# Tuning a nanobody against an HxlR-family regulator

A phenylalanine on a helix, next to a lysine and near a short acidic stretch, marked the binding site on the target, a bacterial transcriptional regulator of the HxlR family.

Target sequence: MYSIDDKDYPCSTSVAMRFIGGKWKAAILIHLRDKKRYSELRKELGNITERTLSLQLKELEADGVVIRTVLTDKPPLRVEYELSKFGQTLIPLLDTISAFGREIAKNSDKVIIVQKECSMLNEQ

Starting nanobody (VHH): EVQLVESGGGVVQPGGSLRLSCAASGFTLRGYTMSWVRQAPGKGPEWVSSIIKFFGDELYADSVKGRFTISRDNSKNTLYLQMNSLRPEDTALYYCARDIRGGGGPRSIGYFDHSSQGTLVTVSS

None of these nanobodies was made or assayed, so every structure and binding effect is a prediction. Numbering runs sequentially along each chain rather than by an antibody scheme.

The starting design, which served as the first lead, met the target mainly through CDR2, using Lys53, Phe54, Phe55, Asp57 and Leu59. Outside that loop, its Arg101 and Arg107 formed salt bridges with target Glu61.

## 1. F54V+F55W

With F54V+F55W, computed binding went down sharply. In the current lead, Phe54 rested on target Phe86, while Phe55 lay against target Lys85, Phe86 and Thr89. The mutant shrank one side chain and enlarged its neighbor. It could not be placed reliably on the target, and neither mutation could be blamed alone.

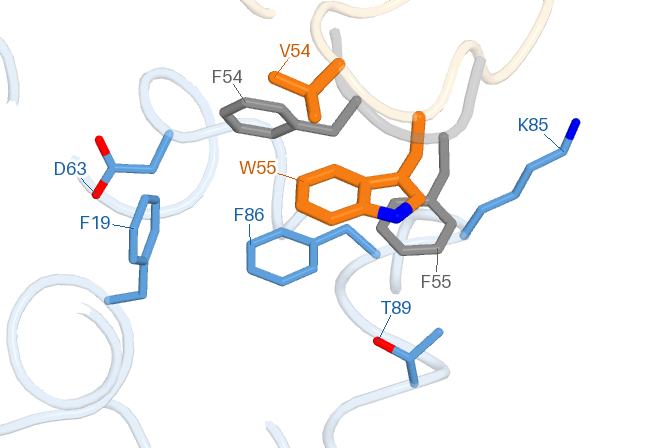
F54V+F55W near target Lys85, Phe86 and Thr89, with old side chains gray, new ones orange and target residues blue. Here and below, any dashes link polar atoms that lie close in one sampled model; the text goes by what most predictions agree on, which may be fewer bonds.

## 2. K53T+F54M

The K53T+F54M mutant was far less likely to bind, by the model. Binder Lys53 had hydrogen-bonded to the backbone of target Ala62 and lain along Asp63 and Gly64. Threonine lacks that reach, and methionine lacks the flat ring of Phe54. Either loss might have mattered, but no dependable complex emerged to show which.

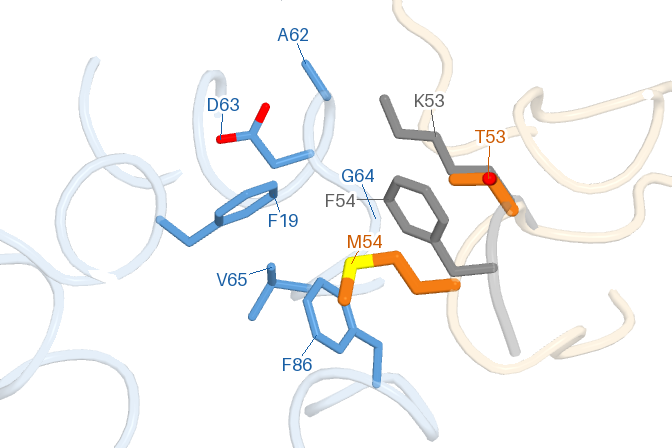
K53T+F54M overlaid on the lead's pose, near target Ala62, Asp63 and Phe86.

## 3. F54L

F54L alone lowered computed binding. Leucine kept this CDR2 position hydrophobic, yet the mutant had no well-defined binding mode. This suggested that target Phe86 was better matched by a broad aromatic ring than by a smaller, branched side chain.

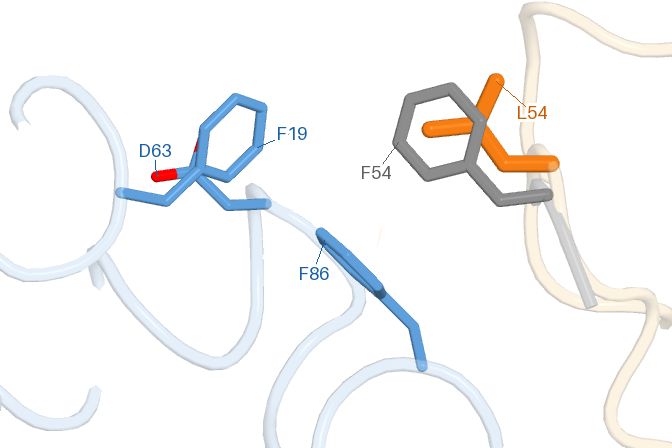
F54L beside target Phe19, Asp63 and Phe86.

## 4. K53L+F54Y

Computed binding fell steeply for K53L+F54Y. Leucine's side chain could not donate lysine's hydrogen bond to target Ala62, and tyrosine added a polar hydroxyl to the ring that had met target Phe86. The mutant's placement was uncertain, so both remained only possible causes.

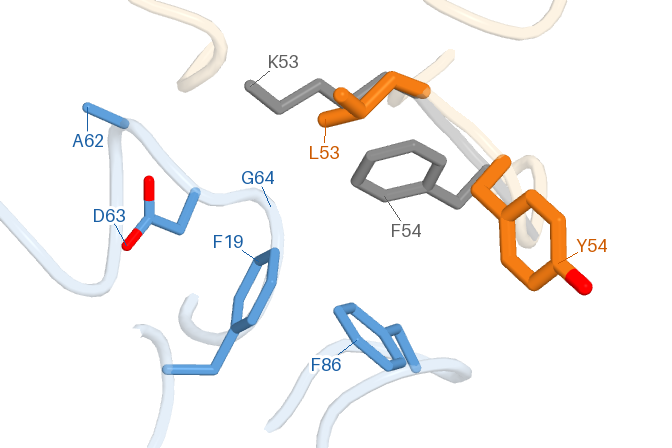
K53L+F54Y superimposed on the lead's pose, with target Ala62, Gly64 and Phe86.

## 5. K53P+F55V

K53P+F55V made binding much less likely, by the model. Proline removed the amine that reached target Ala62 and may have distorted CDR2 by restricting its backbone. Valine replaced the ring that had lain against target Lys85, Phe86 and Thr89. No convincing arrangement of the two proteins was found.

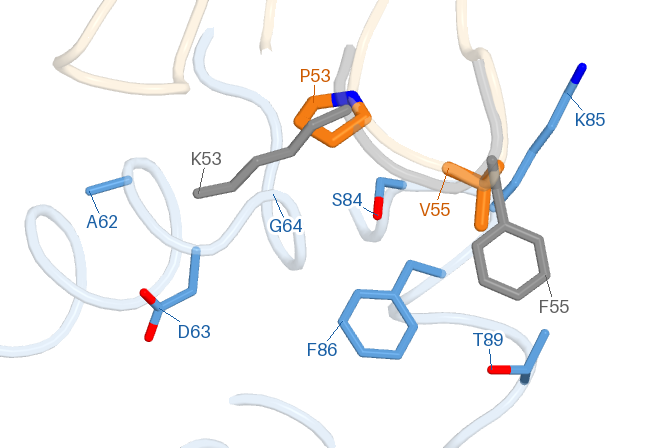
K53P+F55V overlaid on the lead's pose, near target Ala62, Lys85 and Phe86.

## 6. F54Y+F55H

For F54Y+F55H, computed binding dropped a long way. Both binder positions stayed aromatic but became more polar, which may have suited the nonpolar surface of target Phe86 poorly. Without a trustworthy structure, their separate effects were unknown.

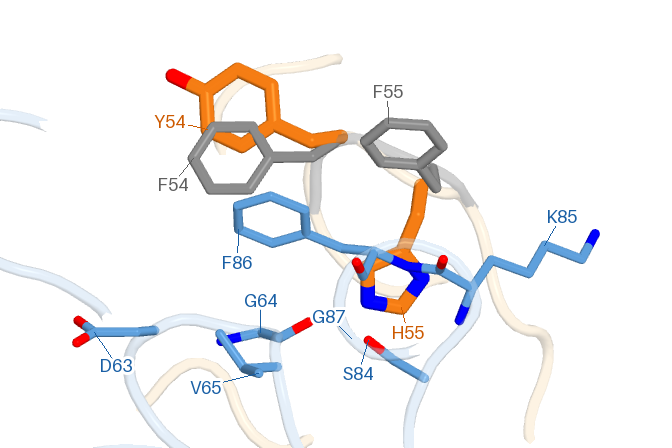
F54Y+F55H set on the lead's pose, beside target Asp63, Lys85 and Phe86.

## 7. I52V+F55V

The model made I52V+F55V far less likely to bind. Binder Ile52 had only grazed target Gly64, whereas Phe55 had leaned on the helix bearing target Phe86. Valine's branch close to the backbone may have been awkward at position 55, but that mutation was not isolated, and the mutant's orientation was unresolved.

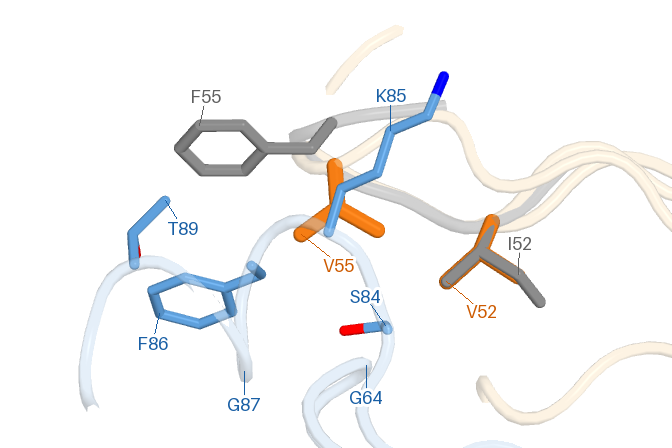
I52V+F55V superimposed on the lead's pose, near target Gly64, Lys85 and Phe86.

## 8. D57S

The single mutation D57S sent computed binding down sharply. Binder Asp57 had nestled against target Ile67, Ser84 and Lys85, forming a hydrogen bond to the Lys85 backbone. Serine is shorter and uncharged, and probably could not preserve this fit, although the mutant gave no reliable complex to inspect.

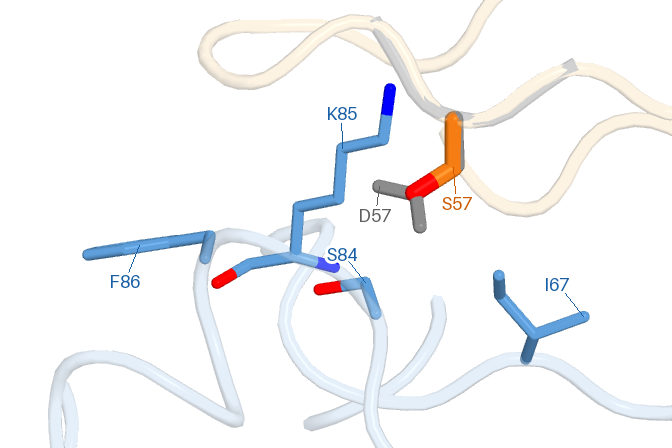
D57S overlaid on the lead's pose, with target Ile67, Ser84 and Lys85.

## 9. F55G

The single mutation F55G sent computed binding up sharply. Where the binder's ring had pressed on target Lys85, Phe86 and Thr89, glycine only brushed Lys85 and Phe86, so the contacts did not explain the gain. Glycine can adopt backbone angles that are unfavorable for other residues, and it may have relaxed the CDR2 turn or relieved crowding against the helix. Either reading fitted the earlier mutants with tryptophan, valine or histidine here, all of which kept a sizable side chain. The F55G mutant became the current lead.

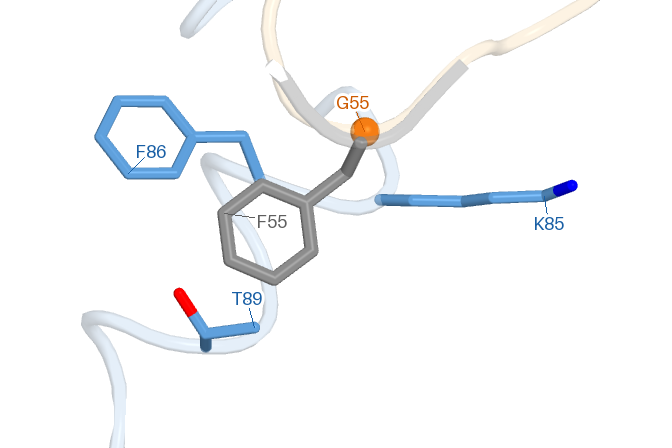
F55G beside target Lys85, Phe86 and Thr89.

## 10. K53R+I100T

Adding K53R+I100T made the nanobody more likely to bind, by the model. Like lysine, Arg53 hydrogen-bonded to the backbone of target Ala62 and lay along Asp63 and Gly64. It also formed a salt bridge with target Asp5, though it came near the like charge of target Arg18. Elsewhere, binder Leu59 regained contact with target Ile67.

Position 100, in CDR3, had no lasting contact as either isoleucine or threonine. The new salt bridge was a plausible explanation, but the mutations were not tried separately. Both joined F55G in the current lead.

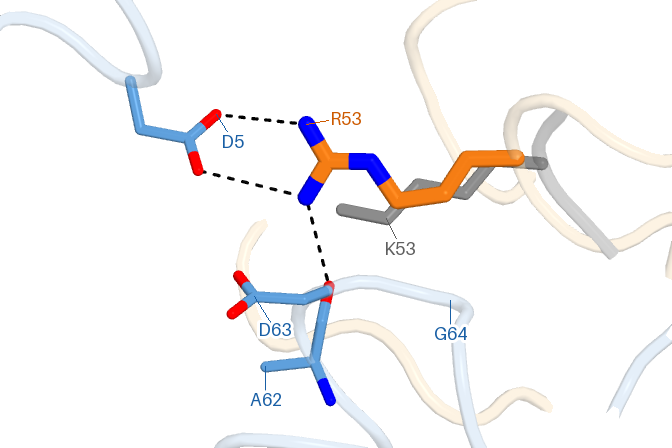
K53R with target Asp5, Ala62, Asp63 and Gly64.

## 11. I52T+F54N

With I52T+F54N, computed binding fell far below that of the current lead. In the lead, Ile52 sat against target Gly64, and Phe54 touched both Phe19 and Phe86 of the target. Smaller, polar replacements presumably covered these surfaces poorly, and the model could not settle on a complex.

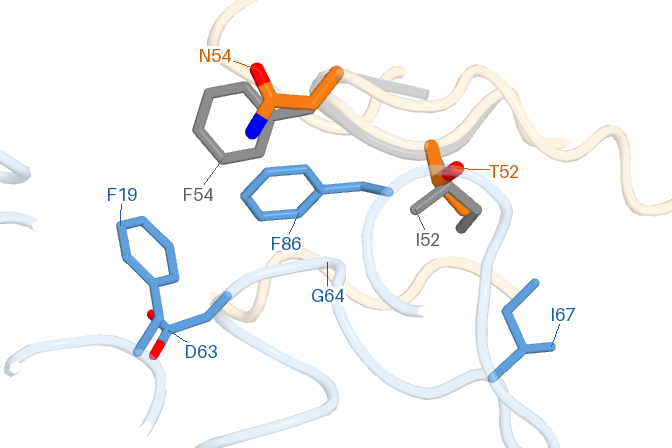
I52T+F54N set on the lead's pose, near target Phe19, Gly64 and Phe86.

## 12. R53N+D57Q

The R53N+D57Q mutant was much less likely to bind, by the model. Asparagine lacked the length and charge with which Arg53 had reached target Asp5. Glutamine lengthened and neutralized the residue that had bonded to the backbone of target Lys85. No credible placement remained, suggesting that polarity alone was not enough at one or both positions.

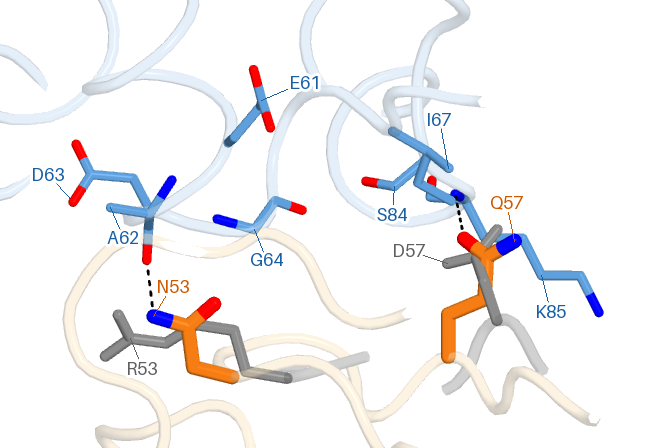
R53N+D57Q among target Ala62, Asp63, Ile67 and Lys85.

## 13. I109P

I109P left computed binding about the same. Binder position 109 made no persistent contact before or after, but nearby Arg107 lost its salt bridge to target Glu61 and its contact with target Arg68. Separating the two arginines may have offset the lost attraction. The mutation was not kept.

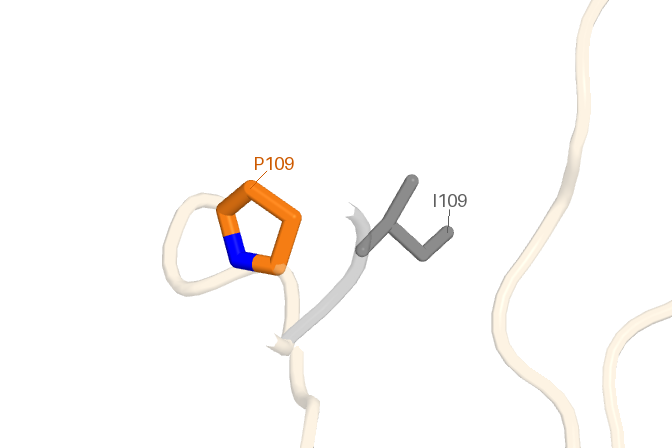
I109P with the lead overlaid on the new pose and no target residue close enough to draw.

## 14. F54W+G56W

Computed binding went down greatly with F54W+G56W. The binder shifted, and Trp54 touched target Ile4 and Phe19 but no longer Phe86. Binder Gly56 had only skimmed target Lys85, whereas Trp56 lay against target Phe19, Asp63, Gly64 and Phe86, with backbone hydrogen bonds to Lys85 and Phe86.

Binder Glu58 gained a salt bridge to target Lys85, and binder Arg101 replaced Arg107 as the partner of target Glu61, coming near the positive Arg68. Meanwhile, Arg53 lost contact with target Gly64, and Asp57 with target Ile67. The added bulk seemed to have created new contacts at the expense of a better fit.

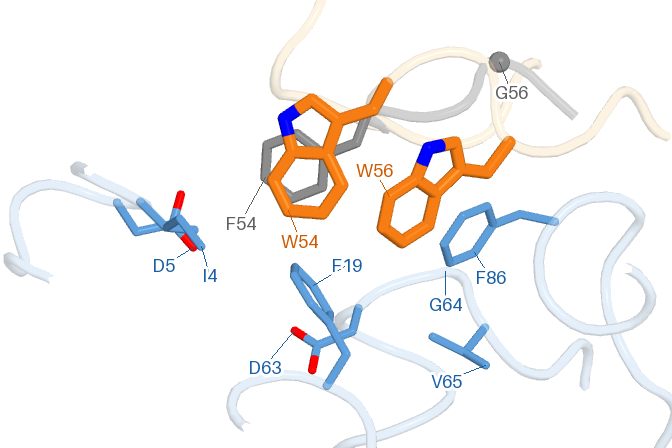
F54W+G56W with the lead overlaid on the new pose, near target Ile4, Phe19 and Phe86.

## 15. L29I

The L29I mutant was about as likely to bind as the current lead, by the model. Neither isomer at this CDR1 position engaged the target consistently, which fitted the neutral result. Leucine was retained.

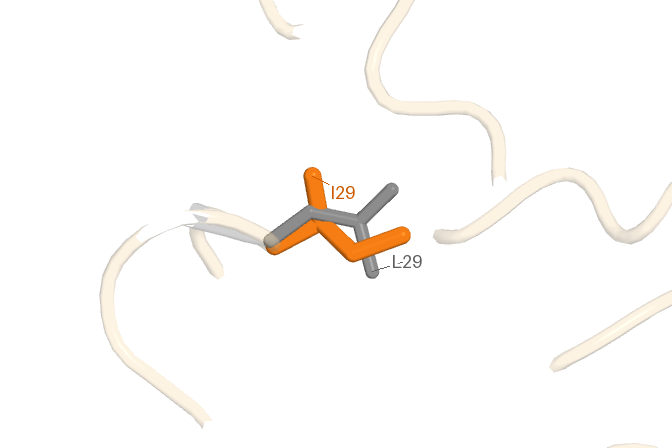
L29I, with no target residue near enough to draw.

## 16. Y32S

Y32S left computed binding essentially unchanged. Neither tyrosine nor serine held a contact with the target from this CDR1 position, so removing the ring probably took little from the interface. The current lead stood.

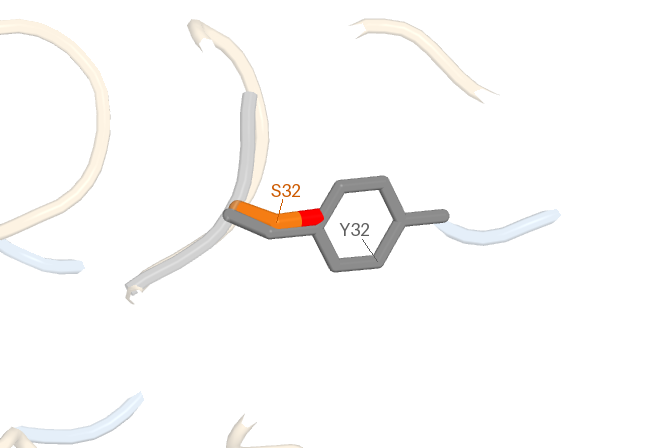
Y32S, with no target residue in close range.

## What the predictions favored

The best design carried K53R+F55G+I100T and was far more likely to bind than the starting nanobody, by the model. Its interface was predicted with moderate confidence.

Final sequence: EVQLVESGGGVVQPGGSLRLSCAASGFTLRGYTMSWVRQAPGKGPEWVSSIIRFGGDELYADSVKGRFTISRDNSKNTLYLQMNSLRPEDTALYYCARDTRGGGGPRSIGYFDHSSQGTLVTVSS

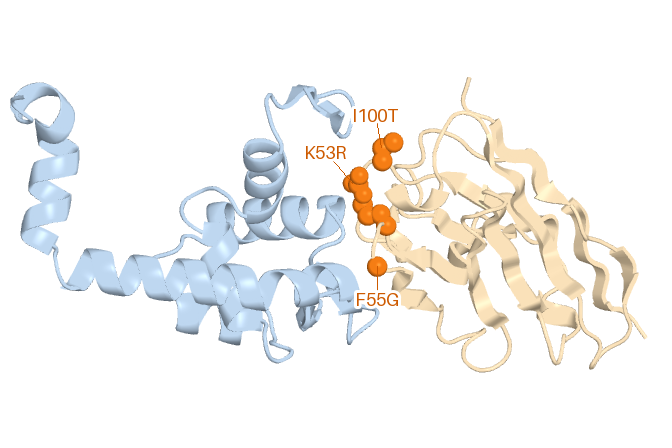
The final complex, with the target pale blue, the binder pale orange and the side chains changed by K53R+F55G+I100T as orange spheres.

The predictions favored an interface carried by CDR2. At binder position 53, they favored a long, positive side chain able to reach target Asp5 and the Ala62 backbone, although arginine was only tried together with I100T. They preferred phenylalanine at 54 against target Phe19 and Phe86, glycine at 55, and aspartate at 57 against the backbone of target Lys85. Binder Ile52 and Leu59 added nonpolar contact with target Gly64 and Ile67, while the salt bridge from Arg107 to target Glu61 appeared dispensable.

The predictions argued against replacing Phe54 or shortening Asp57 and, on the evidence of paired mutations, against neutral residues at 53 or extra bulk across 54 to 56. On this target, the largest modelled gain came from removing a side chain that had appeared well packed.